User: The surface of interest is the patch that a nanobody is modelled to cover on a TonB-dependent receptor plug domain-containing protein from Portibacter lacus. A short helical stretch ending in two aromatics meets strands that carry both acidic and basic side chains. Numbers run sequentially along each chain.

Target: MNPEPSVDLVGHLRKFSGVRINGQGRSAQVFIRSQNKGESKVAFFVDGKQMYSFADTYVLVSGTKLEYIEVLKDPGDVAFYGVRGSEGVINIKTR
Starting nanobody: QVQLQESGGGLVQAGGSLRLSCAASGNTSRIYFMGWYRQAPGKEREFVAAISLDGSANYADSVKGRFTISRDNAKNTVYLQMNSLKPEDTAVYYCASTPLKYWGQGTQVTVSS

Computed backbone of the complex, before any changes:
Amino acid sequence: MNPEPSVDLVGHLRKFSGVRINGQGRSAQVFIRSQNKGESKVAFFVDGKQMYSFADTYVLVSGTKLEYIEVLKDPGDVAFYGVRGSEGVINIKTR
Amino acid sequence: QVQLQESGGGLVQAGGSLRLSCAASGNTSRIYFMGWYRQAPGKEREFVAAISLDGSANYADSVKGRFTISRDNAKNTVYLQMNSLKPEDTAVYYCASTPLKYWGQGTQVTVSS
Repeated sequence: MNPEPSVDLVGHLRKFSGVRINGQGRSAQVFIRSQNKGESKVAFFVDGKQMYSFADTYVLVSGTKLEYIEVLKDPGDVAFYGVRGSEGVINIKTR
Repeated sequence: QVQLQESGGGLVQAGGSLRLSCAASGNTSRIYFMGWYRQAPGKEREFVAAISLDGSANYADSVKGRFTISRDNAKNTVYLQMNSLKPEDTAVYYCASTPLKYWGQGTQVTVSS
């Protein structure tokens, strides 16, 4: 549970090991274990539904309370998500 | 909070078939993917197959074309149909679910030549 209501999604994500973030707010780009400088390819899921973009995720989450955030980066863990998960997966559960 | 119970393991001859089941109970509304990993003696756990709520399935290359994963959402149960079994498929098969990675206790599959 995230007890700090003033911390936005970017602030929450910066706390995770292996997560690298360029920028801020809805325009941020989130990377997991990527050495490349291109566009972020991290897959975001909110309540089990894959989001089209980080910006959509950011906006959706801003209007709700979070139960947990889970970051998946190991190949064995991301394999469940197929090709879309190969650059890392972030699962978000709202309350 | 989620419990996973495997069944259907056993001994089968090479070339044969076996169907594994994994029933989920507890707070199952938090489950998006369910699937299977396996671990042979002396080897690391490896991914086998997974299926999402909408029925999208992913397979390890080593089982594509031989194994089929399916899901009964009303029963919170996934099935792994294993055809054309080889001795190399011998392992303990673990059911798993995500997010928050829950594991079953495993069911032994042994394929004799």

What holds the two together at the outset?

Advisor: Every structure and every binding effect discussed here is predicted in silico, and none is measured. In the starting model, the binder's CDR1 residue Arg30 forms a salt bridge with the target's Glu67, while Phe33 packs on the target's Phe80 and Tyr81. In CDR3, Leu100 sits on the target's Tyr68 and Lys101 pairs with its Asp77. Framework residues Tyr37 and Phe47 also lean on Phe80.

User: Start with isoleucine in place of Gly35, in CDR1. What does that glycine do, and does the change help?

Advisor: Gly35 only grazes the target's Phe80. The change is inferior by the score, so the starting design stays the working design. The model settles on no reliable placement for Ile35, so there are no new contacts to read. A likely reason is size: glycine has no side chain, and a bulky one may not fit here.

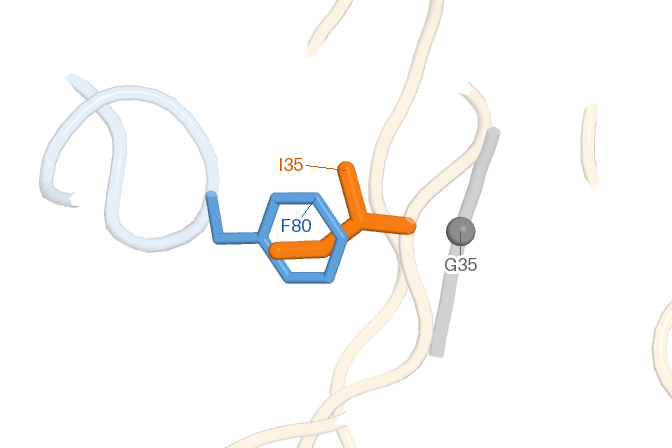
Isoleucine in place of Gly35, with the old side chain in gray, the new one in orange and the target's Phe80 in blue, the variant laid onto the earlier design's pose. Only one of the repeated predictions is pictured each time, with dashes for its possible hydrogen bonds; the text follows the consensus of the predictions, so the two can differ.

User: Next, isoleucine in place of Arg30. That removes the salt bridge to the target's Glu67, doesn't it?

Advisor: It does, and yet the change is predicted to be very helpful, superior by a large margin. Ile30 joins the working design. It makes only light contact with the target's Tyr68 and Lys93, while the binder's Tyr32 now packs on Lys93 and Leu100 moves from Tyr68 to Asp77 and Phe80. Lys101 loses its salt bridge with Asp77. Perhaps removing a positive charge near the target's Lys93 outweighs the lost pairing.

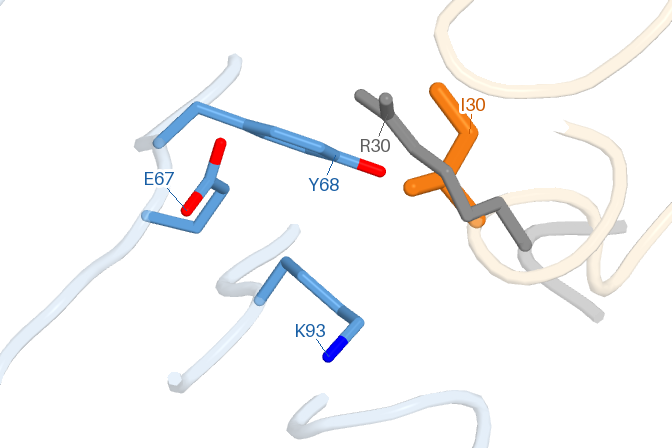
Isoleucine in place of Arg30, near the target's Glu67, Tyr68 and Lys93.

User: Now three changes together: histidine in place of Tyr32, valine in place of Ala50 and valine in place of Leu100.

Advisor: Tyr32 packs on the target's Asp47, Gly48 and Lys93, and Ala50 in CDR2 on its Phe80. Leu100 packs on Asp77 and Phe80, and its backbone hydrogen-bonds to Glu70. By the score the trio is far inferior, and the working design is unchanged. None of the three new residues has a dependable position in the model. The new side chains may fill these spots less well, but the round cannot say which change does the damage.

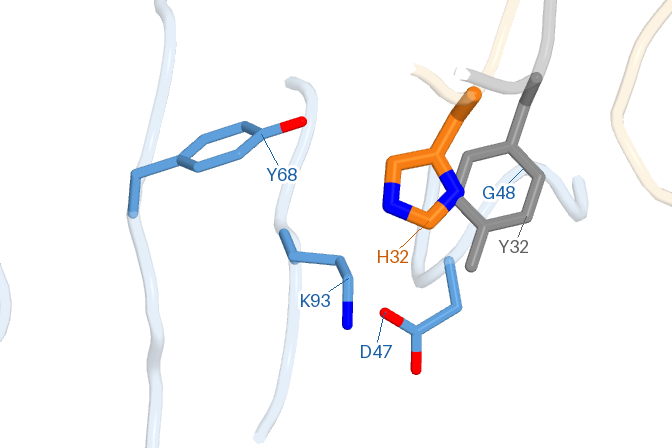
Histidine in place of Tyr32, near the target's Asp47, Gly48, Tyr68 and Lys93.

User: What about asparagine in place of Ser52, in CDR2?

Advisor: Ser52 has no lasting contact with the target, so this might look like a quiet spot. The change is nonetheless predicted to be severely harmful, and it is not kept. Asn52 touches nothing on the target either. Elsewhere, Tyr32 leaves the target's Lys93, and Leu100 trades Asp77 and Phe80 for Tyr68. These contacts don't explain so large a loss.

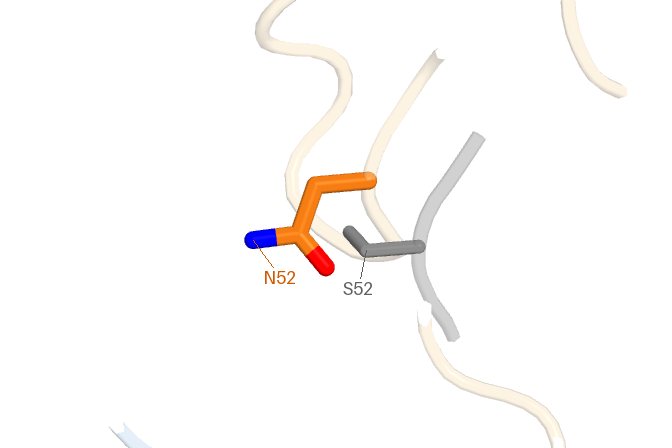
Asparagine in place of Ser52, with no target residue close enough to be drawn.

User: Four changes next: leucine in place of Tyr32, lysine in place of Tyr59, glycine in place of Ser97 and serine in place of Pro99.

Advisor: Tyr32 has the contacts already described. The backbone of Tyr59, in CDR2, hydrogen-bonds to the target's Arg84. In CDR3, Ser97 brushes Phe80 and Pro99 packs on Tyr68. Together the changes are predicted to be harmful, so they are dropped. Leu32 keeps Asp47 and Lys93 but not Gly48, and Lys59 and Gly97 hold nothing. Ser99 gains hydrogen bonds to Glu70 and Tyr81, while Ala96 and Thr98 lose their packing on Phe80. The new polar contacts may not repay the lost packing, though no single change can be blamed.

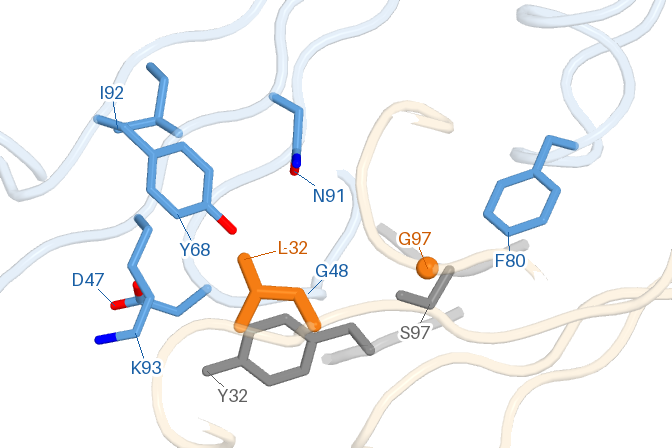
Leucine in place of Tyr32 and glycine in place of Ser97, near the target's Asp47, Gly48, Tyr68, Phe80, Asn91, Ile92 and Lys93.

User: Then a single change, methionine in place of Leu100. Both are hydrophobic, so is it tolerated?

Advisor: Leu100 packs on the target's Asp77 and Phe80 and bonds through its backbone to Glu70. Methionine is far inferior by the score, and leucine stays. Met100 packs on Tyr68 instead and loses all the earlier contacts. Thr98 gains a hydrogen bond to Tyr81 and Lys101 regains its salt bridge with Asp77, apparently without making up the difference. The longer, more flexible side chain probably suits this spot less well.

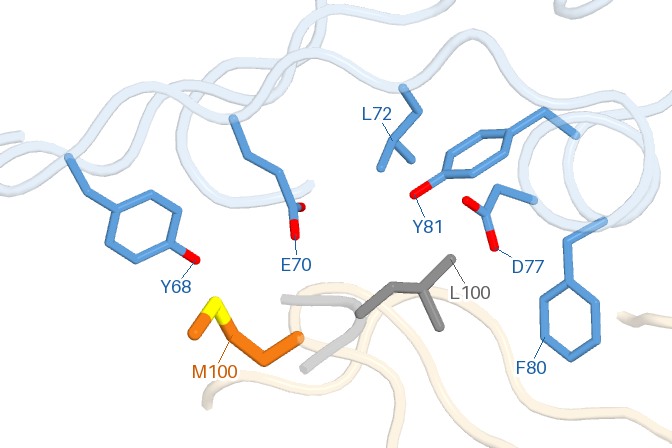
Methionine in place of Leu100, near the target's Tyr68, Glu70, Leu72, Asp77, Phe80 and Tyr81.

User: Try phenylalanine in place of Tyr32, lysine in place of Ser97 and phenylalanine in place of Leu100.

Advisor: The old residues are in familiar places: Tyr32 over Asp47, Gly48 and Lys93 of the target, Ser97 at the edge of Phe80, and Leu100 against Asp77 and Phe80. The set is predicted to be strongly harmful, and nothing carries forward. Phe32 keeps its contacts and adds Asn91 and Ile92, and Lys97 still only skims Phe80. Phe100 keeps the backbone bond to Glu70 but loses its packing. A ring may be too bulky at position 100, although the changes are not separated.

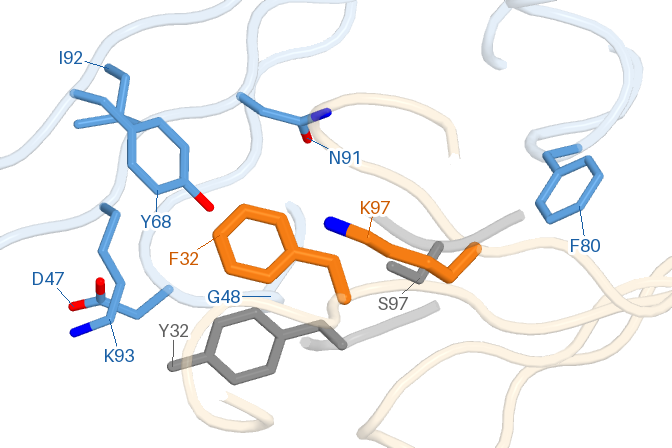
Phenylalanine in place of Tyr32 and lysine in place of Ser97, near the target's Asp47, Gly48, Tyr68, Phe80, Asn91, Ile92 and Lys93.

User: And isoleucine in place of Phe33, aspartate in place of Tyr59 and valine in place of Pro99?

Advisor: Phe33 packs on the target's Phe45, Phe80 and Tyr81. Tyr59 offers its backbone bond to Arg84, and Pro99 rests on Tyr68. This combination falls far behind the working design, which stands. Ile33 reaches the same three residues, but Asp59 touches nothing and Val99 has only loose contact with Gly48, Tyr68 and Asn91. Tyr32 also loses Asp47 and Lys93. Weaker packing around the loops is a plausible cause, with no way to assign it to one change.

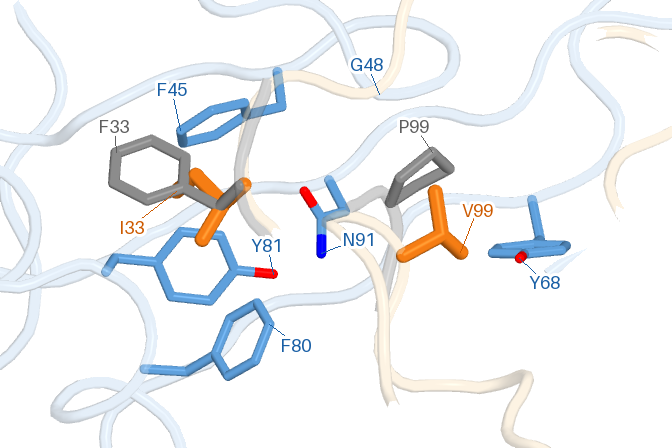
Isoleucine in place of Phe33 and valine in place of Pro99, near the target's Phe45, Gly48, Tyr68, Phe80, Tyr81 and Asn91, the old binder laid onto the new pose.

User: Consider lysine in place of Phe33, proline in place of Ala50 and aspartate in place of Leu100.

Advisor: All three old residues pack on the target's Phe80, and Leu100 also lies by its Glu70 and Asp77. The score puts this set far below the working design, so it goes no further. The new side chains have no trustworthy placement. Charge is the likely problem: Lys33 would face aromatics, and Asp100 would sit near two acidic residues.

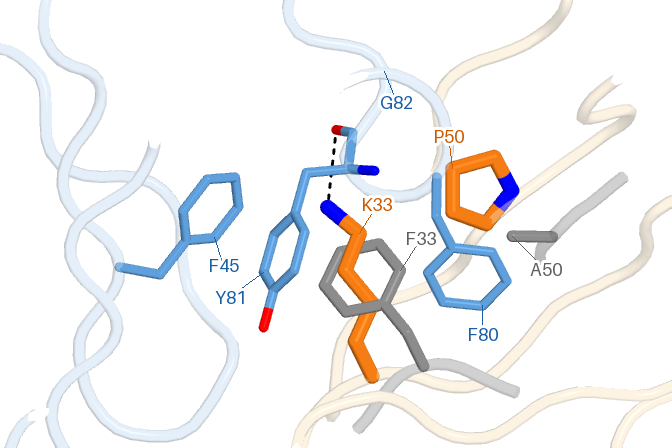
Lysine in place of Phe33 and proline in place of Ala50, near the target's Phe45, Phe80, Tyr81 and Gly82.

User: Now serine at three positions, in place of Tyr32, Phe33 and Tyr59.

Advisor: That strips two aromatics from CDR1, one over the target's Asp47, Gly48 and Lys93 and the other over Phe45, Phe80 and Tyr81. It also replaces Tyr59, whose backbone bonds to Arg84. The trio is superior by the score, and all three serines enter the working design. Ser32 keeps only Asp47, Ser33 only Phe80, and Ser59 nothing, while Ile30 gains packing on Glu67. Fewer contacts with a better prediction is a result the contacts don't explain.

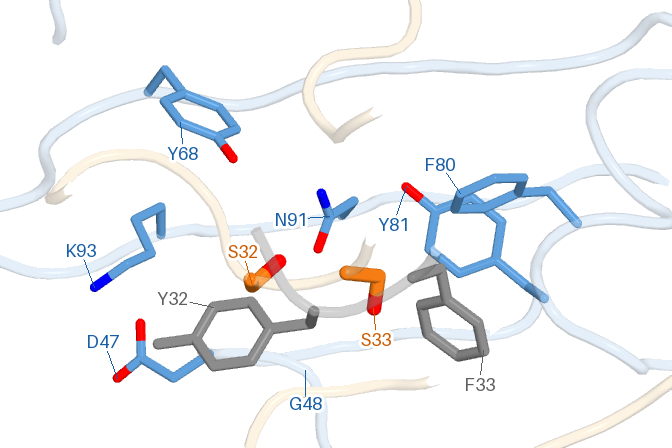
Serine in place of Tyr32 and Phe33, near the target's Asp47, Gly48, Tyr68, Phe80, Tyr81, Asn91 and Lys93.

User: Does restoring one aromatic, phenylalanine in place of Ser33, add anything?

Advisor: Ser33 packs only on the target's Phe80. Alone, the change is predicted to be severely harmful, and serine stays. Yet Phe33 regains Phe45 and Tyr81 beside Phe80, and Ala96 returns to Phe80. More contact comes with a much poorer prediction, and the model shows no clear reason.

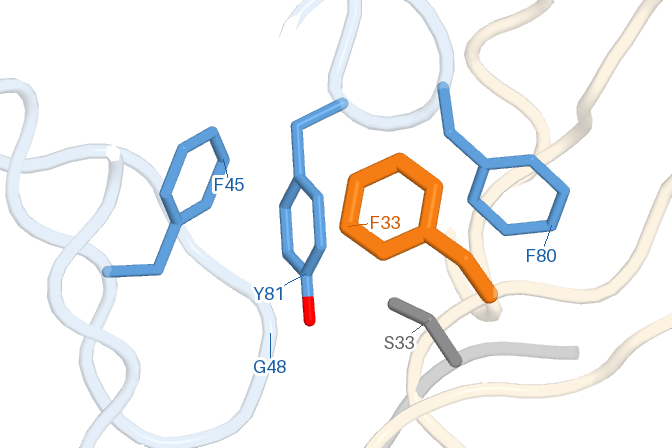
Phenylalanine in place of Ser33, near the target's Phe45, Gly48, Phe80 and Tyr81.

User: And leucine in place of Ser33?

Advisor: The starting point is the same, a serine on the target's Phe80. Leucine is predicted to be harmless, about level with the working design, which keeps its serine. Leu33 packs on Phe80 and Tyr81. This hydrophobic side chain seems to be tolerated without a clear gain.

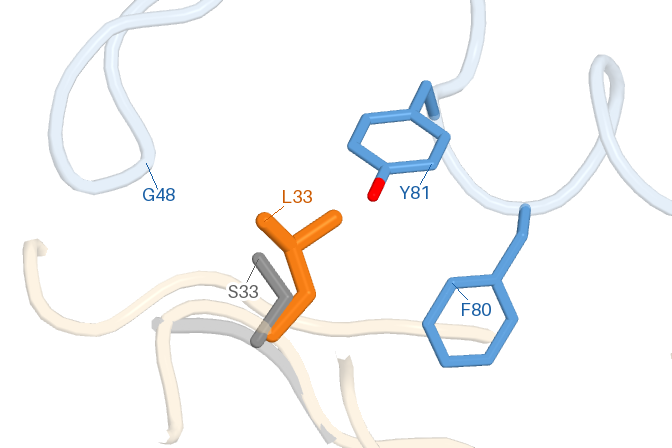
Leucine in place of Ser33, near the target's Gly48, Phe80 and Tyr81.

User: What of tyrosine in place of Ile30, Ser32 and Ser59, with phenylalanine in place of Ser33?

Advisor: Ile30 packs on the target's Glu67 and bonds through its backbone to Tyr68. Ser32 lies on Asp47, Ser33 on Phe80, and Ser59 is free. The four changes are far inferior by the score and are set aside. Tyr30 moves to Lys93, Tyr32 merely skims Gly48, Phe33 packs on Phe80 and Tyr81, and Tyr59 touches nothing. Four bulky rings may crowd the loops, but Phe33 alone is already harmful here, so Tyr30 cannot be singled out.

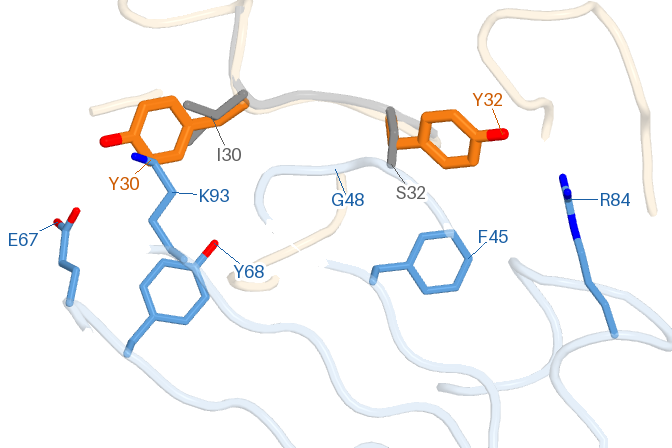
Tyrosine in place of Ile30 and Ser32, near the target's Phe45, Gly48, Glu67, Tyr68, Arg84 and Lys93, the old binder laid onto the new pose.

User: Next come arginine in place of Ser32, asparagine in place of Ser33, serine in place of Asp54 and aspartate in place of Asn58.

Advisor: Asn58, in CDR2, hydrogen-bonds to the backbone of the target's Phe80 and packs on Gly82. Asp54 has no steady contact, and the serines are as before. A large predicted loss follows, and none of the four is adopted. Asp58 gains a salt bridge with Arg84 and Asn33 bonds to the backbone of Phe80, but Arg32 hardly meets Gly48. The whole binder shifts, and Ile30 and Pro99 lose their contacts. An added positive charge near Lys93 may hurt, though the round cannot isolate it.

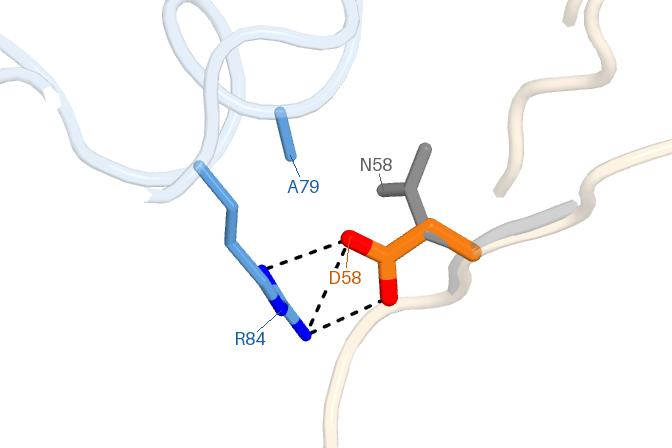
Aspartate in place of Asn58, near the target's Ala79 and Arg84.

User: Then asparagine in place of Ser32, glycine in place of Ser33, threonine in place of Asp54 and isoleucine in place of Leu100.

Advisor: Leu100 is the main contact at stake, with its packing on the target's Asp77 and Phe80 and its backbone bond to Glu70. Ser32 and Ser33 touch Asp47 and Phe80, and Asp54 nothing lasting. The group is predicted to be highly detrimental, leaving the working design in place. Ile100 keeps Glu70 and Phe80 but loses Asp77. Asn32 bonds to the backbone of Gly48, Gly33 scarcely meets Phe80, and the binder shifts again. Less side chain at position 33 may contribute, but the effects are not separable.

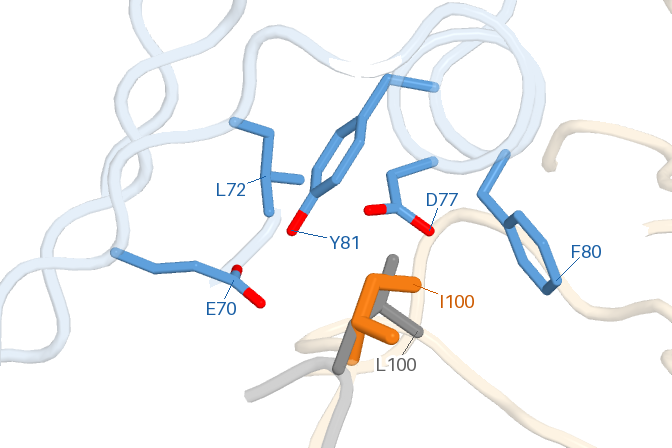
Isoleucine in place of Leu100, near the target's Glu70, Leu72, Asp77, Phe80 and Tyr81.

User: Finally, histidine in place of Asn27, tyrosine in place of Ser32, phenylalanine in place of Ser33 and glutamate in place of Thr98.

Advisor: Asn27 has no steady contact, Ser32 and Ser33 are as before, and Thr98 packs on the target's Phe80 and Tyr81. Together the changes are superior by the score, and all four are adopted. Tyr32 again covers Asp47, Gly48 and Lys93, and Phe33 covers Phe45, Gly48, Phe80 and Tyr81. Glu98 packs on Tyr81 and hydrogen-bonds to Asn91, while Ser29 gains bonds to Glu67 and Lys93. His27 touches nothing. Glutamate's added polar contact may help, but the credit belongs to the group.

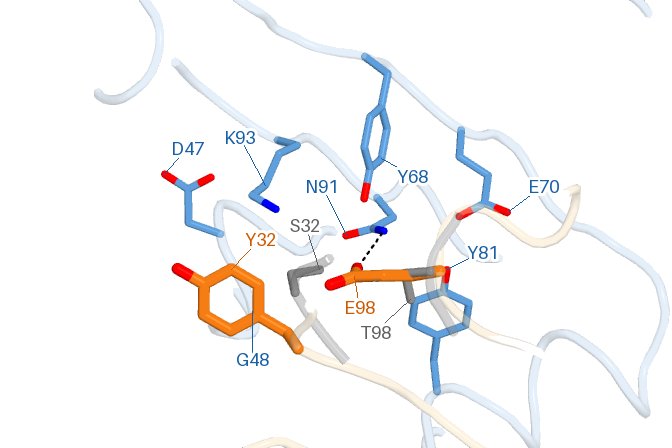
Glutamate in place of Thr98 and tyrosine in place of Ser32, near the target's Asp47, Gly48, Tyr68, Glu70, Tyr81, Asn91 and Lys93.

User: Which design ends up best, and how does it differ from the start?

Advisor: This last one is the best overall, and it is predicted to be far superior to the start. Four differences remain: His27, Ile30, Ser59 and Glu98.

Final nanobody: QVQLQESGGGLVQAGGSLRLSCAASGHTSIIYFMGWYRQAPGKEREFVAAISLDGSANSADSVKGRFTISRDNAKNTVYLQMNSLKPEDTAVYYCASEPLKYWGQGTQVTVSS

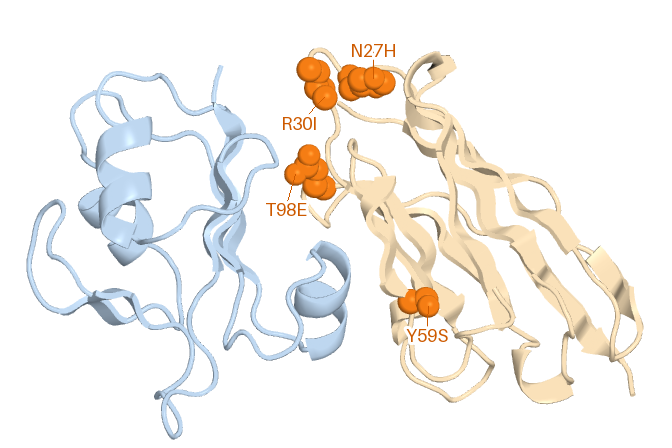
The whole final complex, target in pale blue and binder in pale orange, with His27, Ile30, Ser59 and Glu98 as orange spheres.

User: So what does this target want from a binder?

Advisor: The predictions favor a hydrophobic center around the target's Phe80, with well-placed polar contacts at the rim. The clearest lessons come from single changes. Position 30 favors uncharged isoleucine over arginine, despite the lost salt bridge. Position 100 favors leucine: methionine alone is far worse, and valine, phenylalanine, aspartate and isoleucine all appear in losing groups. Gly35 and Ser52 are best left alone, even though they barely meet the target.

Other lessons are less certain. Tyr32 and Phe33 serve the final design, but Phe33 alone is harmful beside Ser32 and Thr98, so these positions depend on their neighbors. Position 98 may favor glutamate, which can reach Asn91. Small Ala50, Asn58 and Pro99 look worth keeping, since every round that replaces them loses, though always alongside other changes. The framework's Tyr37 and Phe47 support the center and are never varied.

What to avoid is bulk at position 35, a poor fit at position 100 and, more tentatively, extra positive charge near Lys93 or negative charge near Glu70 and Asp77. Nor is a longer list of contacts a reliable guide, because some changes add contacts and still score worse.